Scientist: The target is a DUF5329 domain-containing protein from Gammaproteobacteria: MQTRRLASALLLAGHVTTTSADVPSAQRHEVEHLLNFIANTTCIITRNGSLHNGPEALSHIKRKYAYYREAITSTEEFIERSASKSTLSGEAYTVRCADRAVIATREWLLYELGEYRDKGTDKSSTVNVQ

The starting antibody Fv, with its heavy (HC) and light (LC) chains each numbered sequentially, is: VH: DVQLQQSGAELVRPGASVKLSCKASGYIPTVYILHWVKQTPVHGLEWIGAINAEFDEIAYSQKFKGKATKTADKSSSTAYMELRSLTSEDSAVYYCTISTEIIFALLYWGQGTLVTVSS VL: DIVMTQSPKSMSMSVGERVTLSCKASENIGSDLSWYQQKPEQSPKLLIYGASTRHTGVPDRFTGSGSATDFTLTLSSVQAEDLADYYCGQYYSLPYTFGAGTKLELK

A model of the two together, with the target as the first chain:
Amino acid sequence: MQTRRLASALLLAGHVTTTSADVPSAQRHEVEHLLNFIANTTCIITRNGSLHNGPEALSHIKRKYAYYREAITSTEEFIERSASKSTLSGEAYTVRCADRAVIATREWLLYELGEYRDKGTDKSSTVNVQ
Amino acid sequence: DVQLQQSGAELVRPGASVKLSCKASGYIPTVYILHWVKQTPVHGLEWIGAINAEFDEIAYSQKFKGKATKTADKSSSTAYMELRSLTSEDSAVYYCTISTEIIFALLYWGQGTLVTVSS
Amino acid sequence: DIVMTQSPKSMSMSVGERVTLSCKASENIGSDLSWYQQKPEQSPKLLIYGASTRHTGVPDRFTGSGSATDFTLTLSSVQAEDLADYYCGQYYSLPYTFGAGTKLELK
Repeated sequence: MQTRRLASALLLAGHVTTTSADVPSAQRHEVEHLLNFIANTTCIITRNGSLHNGPEALSHIKRKYAYYREAITSTEEFIERSASKSTLSGEAYTVRCADRAVIATREWLLYELGEYRDKGTDKSSTVNVQ
Repeated sequence: DVQLQQSGAELVRPGASVKLSCKASGYIPTVYILHWVKQTPVHGLEWIGAINAEFDEIAYSQKFKGKATKTADKSSSTAYMELRSLTSEDSAVYYCTISTEIIFALLYWGQGTLVTVSS
Repeated sequence: DIVMTQSPKSMSMSVGERVTLSCKASENIGSDLSWYQQKPEQSPKLLIYGASTRHTGVPDRFTGSGSATDFTLTLSSVQAEDLADYYCGQYYSLPYTFGAGTKLELK
């Protein structure tokens, strides 16, 4: 095994041999929801002192997701690894929505995930109406 | 082991621009952060900024915004820094150096490029 | 910006002596402190990161310690080849900042 791949694979390959190369299939729709949420936001995300709109933030987060995909084992890990902190410094990304206070992007997405899961609980308990 | 090879010394006139290069080779991570550091006797080591070309992340020290522009070419593992509107204050040795997202310390350093701005 | 203060500015030592260099941060940086060696006409070389972790190939005589704001680099037995400037740097937050250095001279 190449030395470079061994070092990089230890970061990524901690989970490469597990058969899952992504979040569990039951959580895939949660990641898709969050990506759509980001794509359609009118909030402004700040990373490394620069302002970004929803589509720019989405593009960045999708690149990180693609890179870390094999090491991500939950929706929470997707948020943590792809959307929470700068690779340059480890500093948190932040978001400002309208007149509301600036918060960490991690908290913003965890809140949306919680709201989405609550509606999914309602959907699960409501019985599928065909 | 990573090797960083920088472009050669520059002797330039005030008001001109210069573009420095830094090529990475050896056992480099697929994703790494390329930093630029200025060294002068008066101010010592000063961080200019960094680029992560894989994720399109760029940061500048506030002092160097407008002075320095960083770019990178992933396919050639080469980063560039352009310094514009040169003055004698820009005379320095400029280093490229790399970190990773696991180890944010400046792990490997290029040999440095001397820029001399002569009026 | 986080100010890094090094002391002493310089020192002269004989081969085999123990040397202790100090680095202080103006705010808590955890363990995000590195030490660099720069020999005349050379680029900096990383010695220690994470306050205490030796970089690959760095001799055992170099030991880093400290956390939060107070950090120390110790050479347990100075060798002739250790003539250099020594810098600390923080990578806790952007911009990265460095101390002014300590010049180590051998008698």

Colleague: All structures and binding effects here are computed estimates, untested by experiment.

Scientist: Does HC Phe55Thr with HC Ile58Leu weaken or strengthen the grip on the target?

Colleague: It greatly weakens the predicted grip. HC Phe55, in CDR-H2, packs against the target's helical residues Arg63, Lys64, Tyr67 and Tyr68, plus loop residue Thr87, and makes a backbone hydrogen bond with target His60. HC Ile58 only grazes the target. The variant has no reliable pose, plausibly because threonine cannot fill the ring's space, though the substitutions aren't separated. The starting design remains the current lead.

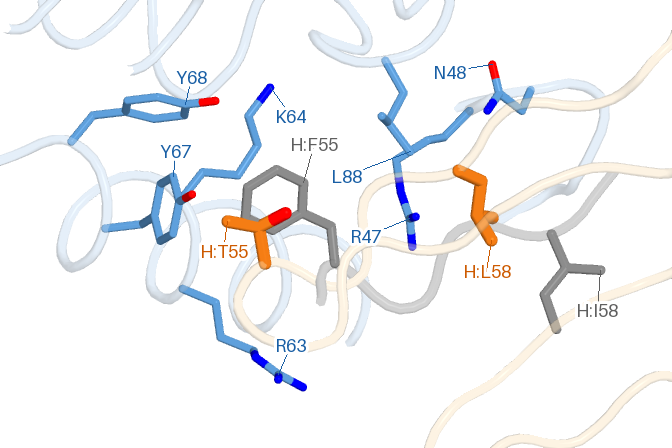
HC Phe55Thr and HC Ile58Leu near target Arg63, Tyr67 and Leu88, with old side chains gray, new ones orange and target residues blue. Each close-up shows one of several predicted models, with close polar atoms joined by dashes; the text counts only contacts that most of the models share.

Scientist: Does binding rise after HC Ile33Phe?

Colleague: No, predicted binding stays about flat. Either side chain at this CDR-H1 position rests on target Thr87 and Leu88. Nearby, HC Ala50 gains packing on target Leu88, HC Glu57 trades a hydrogen bond to target Thr87 for one to Ser86, and HC Asp56 loses its salt bridge with target Arg63. These changes may cancel, and the substitution isn't kept.

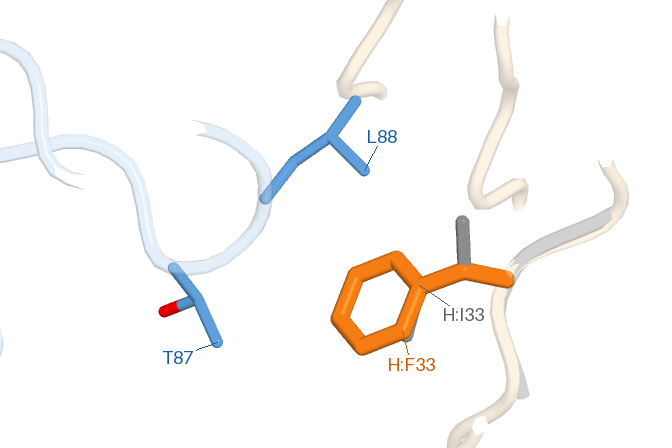
HC Ile33Phe beside target Thr87 and Leu88, with the old binder laid onto the new pose.

Scientist: Is HC Glu57Leu with LC Tyr96Arg harmful or helpful to the complex?

Colleague: Very harmful, the predictions say. HC Glu57 hydrogen-bonds to target Asn48, Thr87 and Tyr93 and packs against His60 and Leu88, while LC Tyr96 just brushes target Leu88. Leucine's side chain cannot form hydrogen bonds, which may explain why no convincing pose emerges, although the arginine could contribute. Both are dropped.

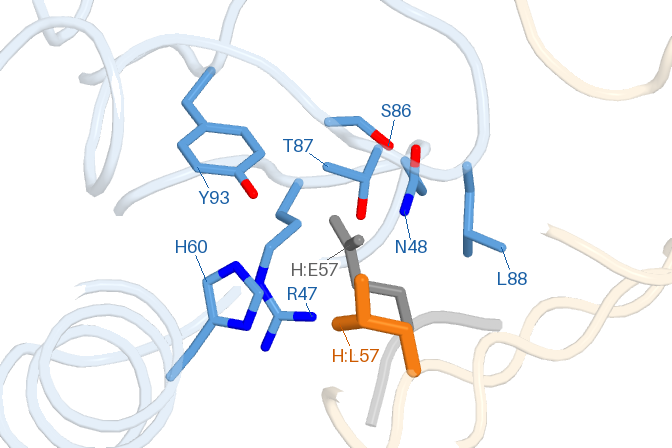
HC Glu57Leu among target Asn48, His60, Thr87, Leu88 and Tyr93.

Scientist: How does binding shift, if at all, with HC Thr30Lys, HC Asn52Asp and HC Phe104Arg?

Colleague: Predicted binding shifts upward, making this the current lead. Oddly, each position gives something up: HC Thr30's packing on target Tyr67, HC Asn52's hydrogen bond to target Thr87, and most of HC Phe104's contact with target Ser89 and Gly90. The surrounding contacts rearrange as they do with HC Ile33Phe, but HC Glu57 also gains a salt bridge with target Arg47. That charge pair may account for the improvement, though no single substitution can be credited.

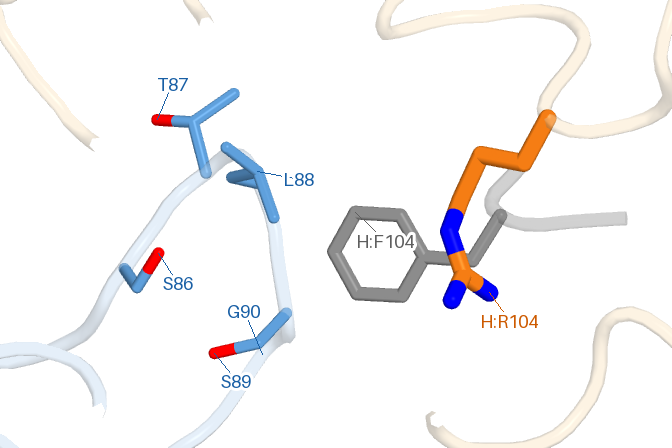
HC Phe104Arg beside the target loop from Ser86 to Gly90.

Scientist: Is binding better after HC Phe55Ser, HC Asp56Leu and HC Arg104Asn, or not?

Colleague: It's predicted to be far worse, with no dependable pose. In the current lead, HC Asp56 makes a backbone hydrogen bond with target Arg47, and HC Arg104 scarcely reaches target Ser89. I suspect chiefly the tiny, polar serine, which cannot replace the ring's broad packing against the target helix. The current lead stays.

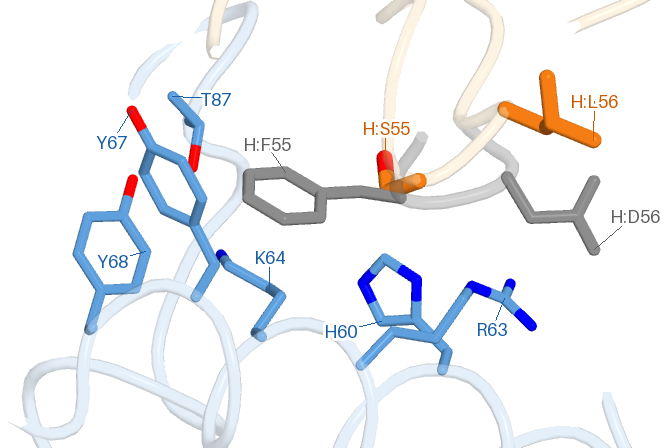
HC Phe55Ser and HC Asp56Leu near target His60, Arg63, Lys64 and Tyr67.

Scientist: What's the likely effect of HC Ala50Val, HC Ile51Trp and HC Phe55Val?

Colleague: Likely a large loss in binding, so none is kept. HC Ala50 packs on target Leu88 and HC Ile51 skims it, so enlarging them could crowd CDR-H2. Valine at HC 55 is hydrophobic but lacks phenylalanine's reach and flat face. Without a trustworthy pose, these explanations remain guesses.

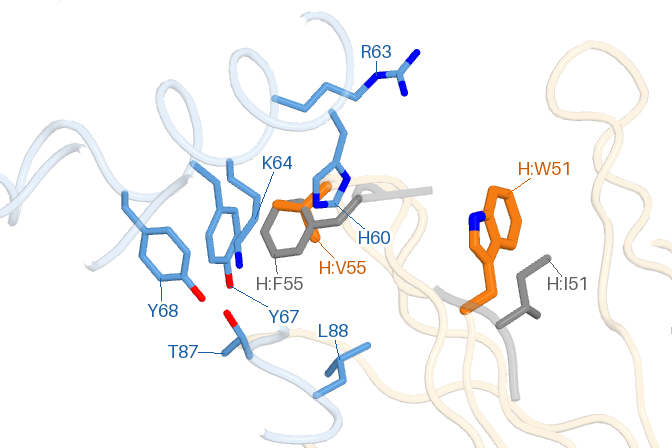
HC Phe55Val and HC Ile51Trp near target Arg63, Tyr67, Tyr68 and Leu88.

Scientist: Do HC Glu54Gln, HC Phe55Gln and HC Asp56Arg weaken or strengthen the grip?

Colleague: They weaken it sharply in the model, which finds no clear placement. HC Glu54 makes only glancing contact with target Arg63, and HC Asp56 bonds with target Arg47. Removing both negative charges and adding a positive one probably suits those arginines poorly, and the aromatic ring is gone too. The current lead holds.

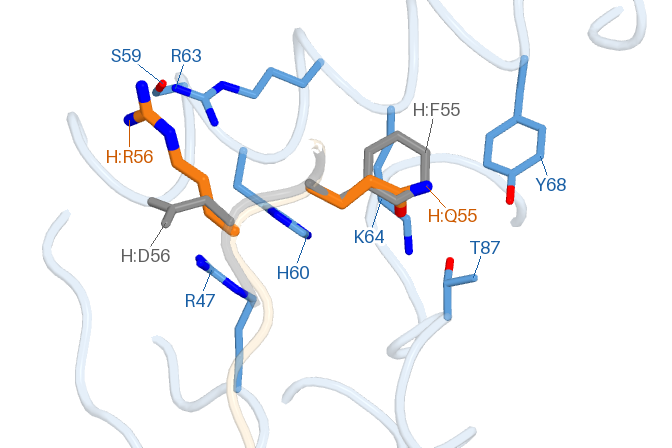
HC Phe55Gln and HC Asp56Arg near target Arg47, Arg63 and Tyr68, with the variant laid onto the earlier design's pose.

Scientist: Does binding rise after HC Val31Leu and HC Glu57Pro?

Colleague: No, predicted binding falls steeply and the pose becomes uncertain. HC Val31 packs on target Tyr67. HC Glu57 now pairs with target Arg47 and hydrogen-bonds to Ser86, Tyr93 and the backbone of Thr87 and Leu88. Like leucine at HC 57, proline has no carboxylate to sustain that network, though HC Val31Leu may share the blame. Neither carries forward.

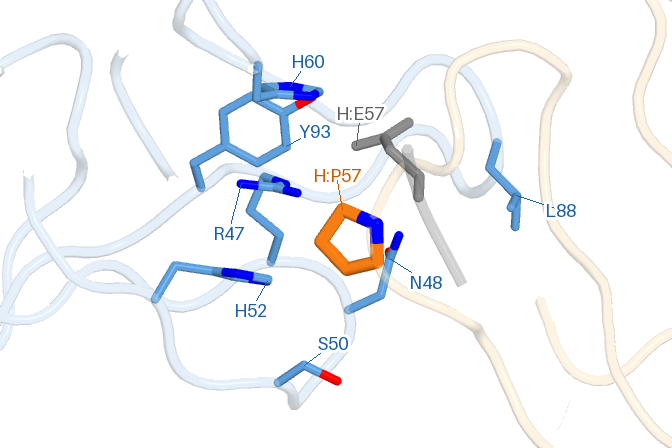
HC Glu57Pro near target Arg47, Leu88 and Tyr93, with the variant laid onto the earlier design's pose.

Scientist: Is LC Thr53Asn harmful or helpful?

Colleague: Neither; it's predicted to be roughly neutral. This CDR-L2 position makes no lasting target contact with either small polar side chain, so the swap presumably has little to affect. The current lead keeps threonine.

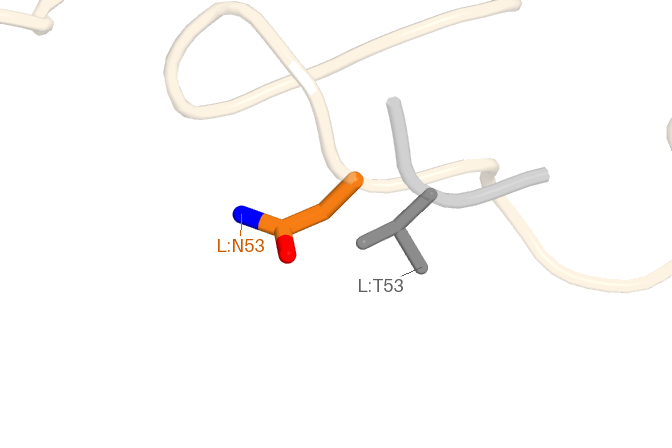
LC Thr53Asn, with no target residue close enough to be drawn.

Scientist: How does binding shift with HC Phe55Asn and HC Ala59Val?

Colleague: It shifts far downward in the prediction, leaving no credible pose. HC Ala59 sits against target Asn48, where valine might be too bulky. Asparagine at HC 55 offers a short amide where the ring covered the target's tyrosines and the hydrocarbon stems of Arg63 and Lys64. Both are discarded.

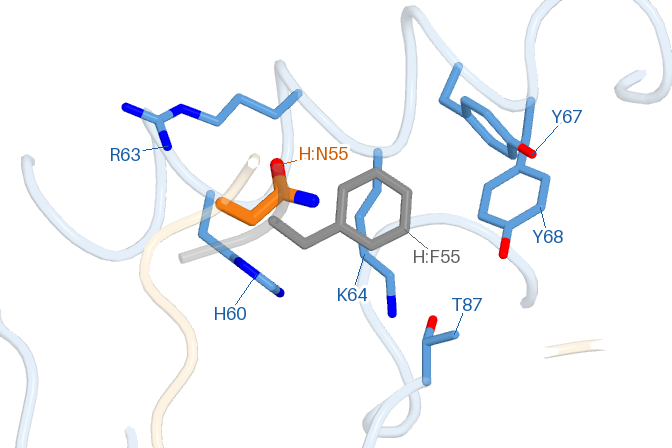
HC Phe55Asn near target Arg63, Lys64, Tyr67 and Tyr68, with the variant laid onto the earlier design's pose.

Scientist: Is binding better after HC Phe55Ala alone?

Colleague: No, it's expected to be much worse, and the current lead stands. This isolates the position: trimming the ring to a methyl group is enough to lose a well-defined pose. Alanine retains the backbone that could bond with target His60, so the missing packing is the probable cause, here and in the other HC Phe55 variants.

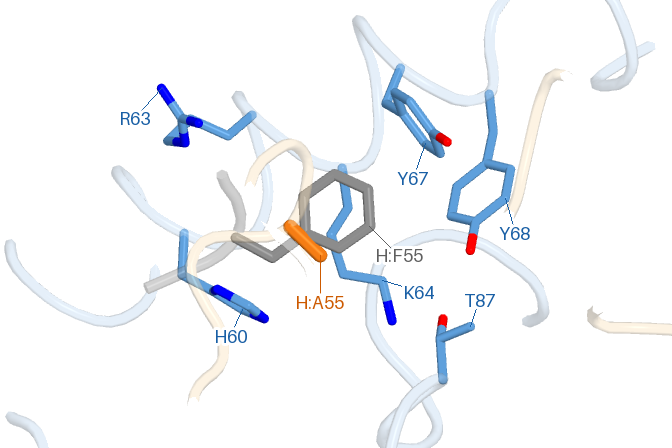
HC Phe55Ala facing target His60, Arg63, Lys64, Tyr67, Tyr68 and Thr87.

Scientist: What's the likely effect of HC Lys30Phe, HC Glu54Pro and HC Glu101Asp?

Colleague: Likely a loss in binding. HC Phe30 only brushes target Gln2 and Tyr67, where lysine had no stable contact, and HC 54 still just grazes target Arg63. In CDR-H3, HC Glu101 hydrogen-bonds to target Tyr67 and Tyr68, but the shorter aspartate holds only Tyr68. The pose moves, and HC Ala50 leaves target Leu88. New HC Tyr27 packing on target Arg5 and a restored salt bridge from HC Asp56 to target Arg63 apparently don't compensate. The variant is set aside.

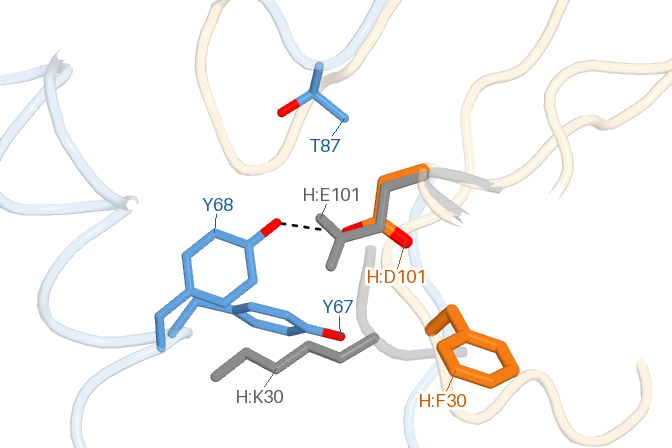
HC Glu101Asp and HC Lys30Phe near target Tyr67 and Tyr68, with the old binder laid onto the new pose.

Scientist: Does HC Ile33Pro weaken or strengthen the grip?

Colleague: It strengthens the predicted grip and becomes the current lead. Proline packs on target Leu88 as isoleucine does. Meanwhile, HC Glu57 gains a hydrogen bond to target Asn48 and LC Leu94 gains packing on target Glu91, although HC Lys74 comes near the like-charged target Arg63. Since phenylalanine here changes little, proline's compact, rigid ring may help by letting neighboring loops seat better.

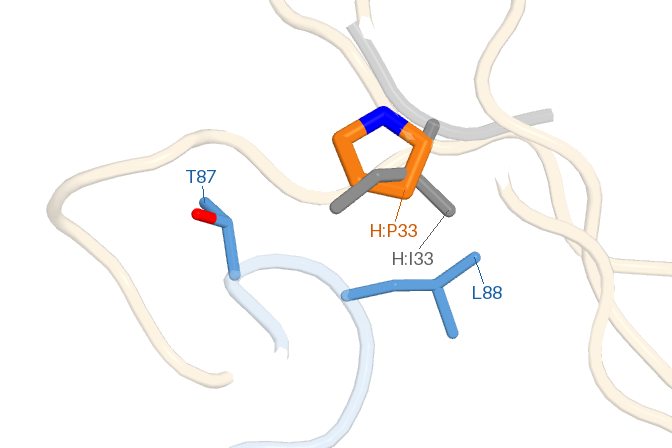
HC Ile33Pro beside target Thr87 and Leu88.

Scientist: Does binding rise after HC Glu54Phe and HC Ile102Tyr?

Colleague: Yes, predicted binding rises, and both are kept. HC Phe54 preserves the backbone hydrogen bond that glutamate now makes with target Arg63 and adds packing on target Tyr67. HC 102 has no persistent target contact before or after, and HC Glu101 loses packing on target Tyr68. The added aromatic contact seems the likelier contributor, but it isn't isolated.

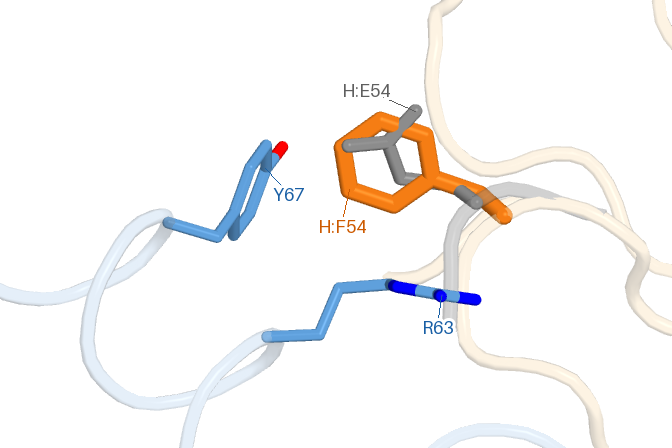
HC Glu54Phe beside target Arg63 and Tyr67.

Scientist: Which design comes out best overall?

Colleague: This last one, predicted to bind far better than the start, with a confidently modeled interface. It carries HC Thr30Lys, Ile33Pro, Asn52Asp, Glu54Phe, Ile102Tyr and Phe104Arg: VH: DVQLQQSGAELVRPGASVKLSCKASGYIPKVYPLHWVKQTPVHGLEWIGAIDAFFDEIAYSQKFKGKATKTADKSSSTAYMELRSLTSEDSAVYYCTISTEYIRALLYWGQGTLVTVSS VL: DIVMTQSPKSMSMSVGERVTLSCKASENIGSDLSWYQQKPEQSPKLLIYGASTRHTGVPDRFTGSGSATDFTLTLSSVQAEDLADYYCGQYYSLPYTFGAGTKLELK

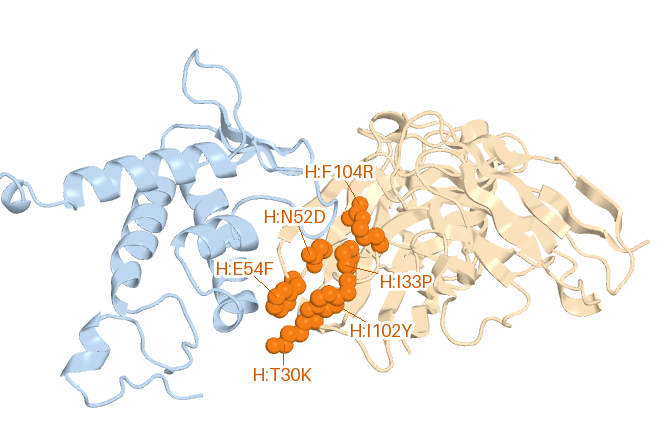
The whole final complex, with the target pale blue, the binder pale orange and side chains that differ from the start as orange spheres.

Scientist: So what does this target want from a binder?

Colleague: The predictions favor two CDR-H2 anchors: the aromatic HC Phe55 against the target helix from Arg63 to Tyr68, and the acidic HC Glu57 bonding with target Arg47, Asn48, Ser86 and Tyr93. Around them, the best design engages target Tyr67 with hydrophobic HC Val31 and Phe54, while HC Glu101 is long enough to hydrogen-bond to both helix tyrosines. Compact HC Pro33 and Ala50 meet target Leu88, and LC Leu94 packs on target Ser89 and Glu91.

Above all, the predictions argue against smaller or polar replacements for HC Phe55. Less firmly, since these come only in combinations, they disfavor losing the carboxylate at HC 57, shortening HC Glu101, putting a positive charge at HC 56, or adding bulk at HC 50, 51 and 59.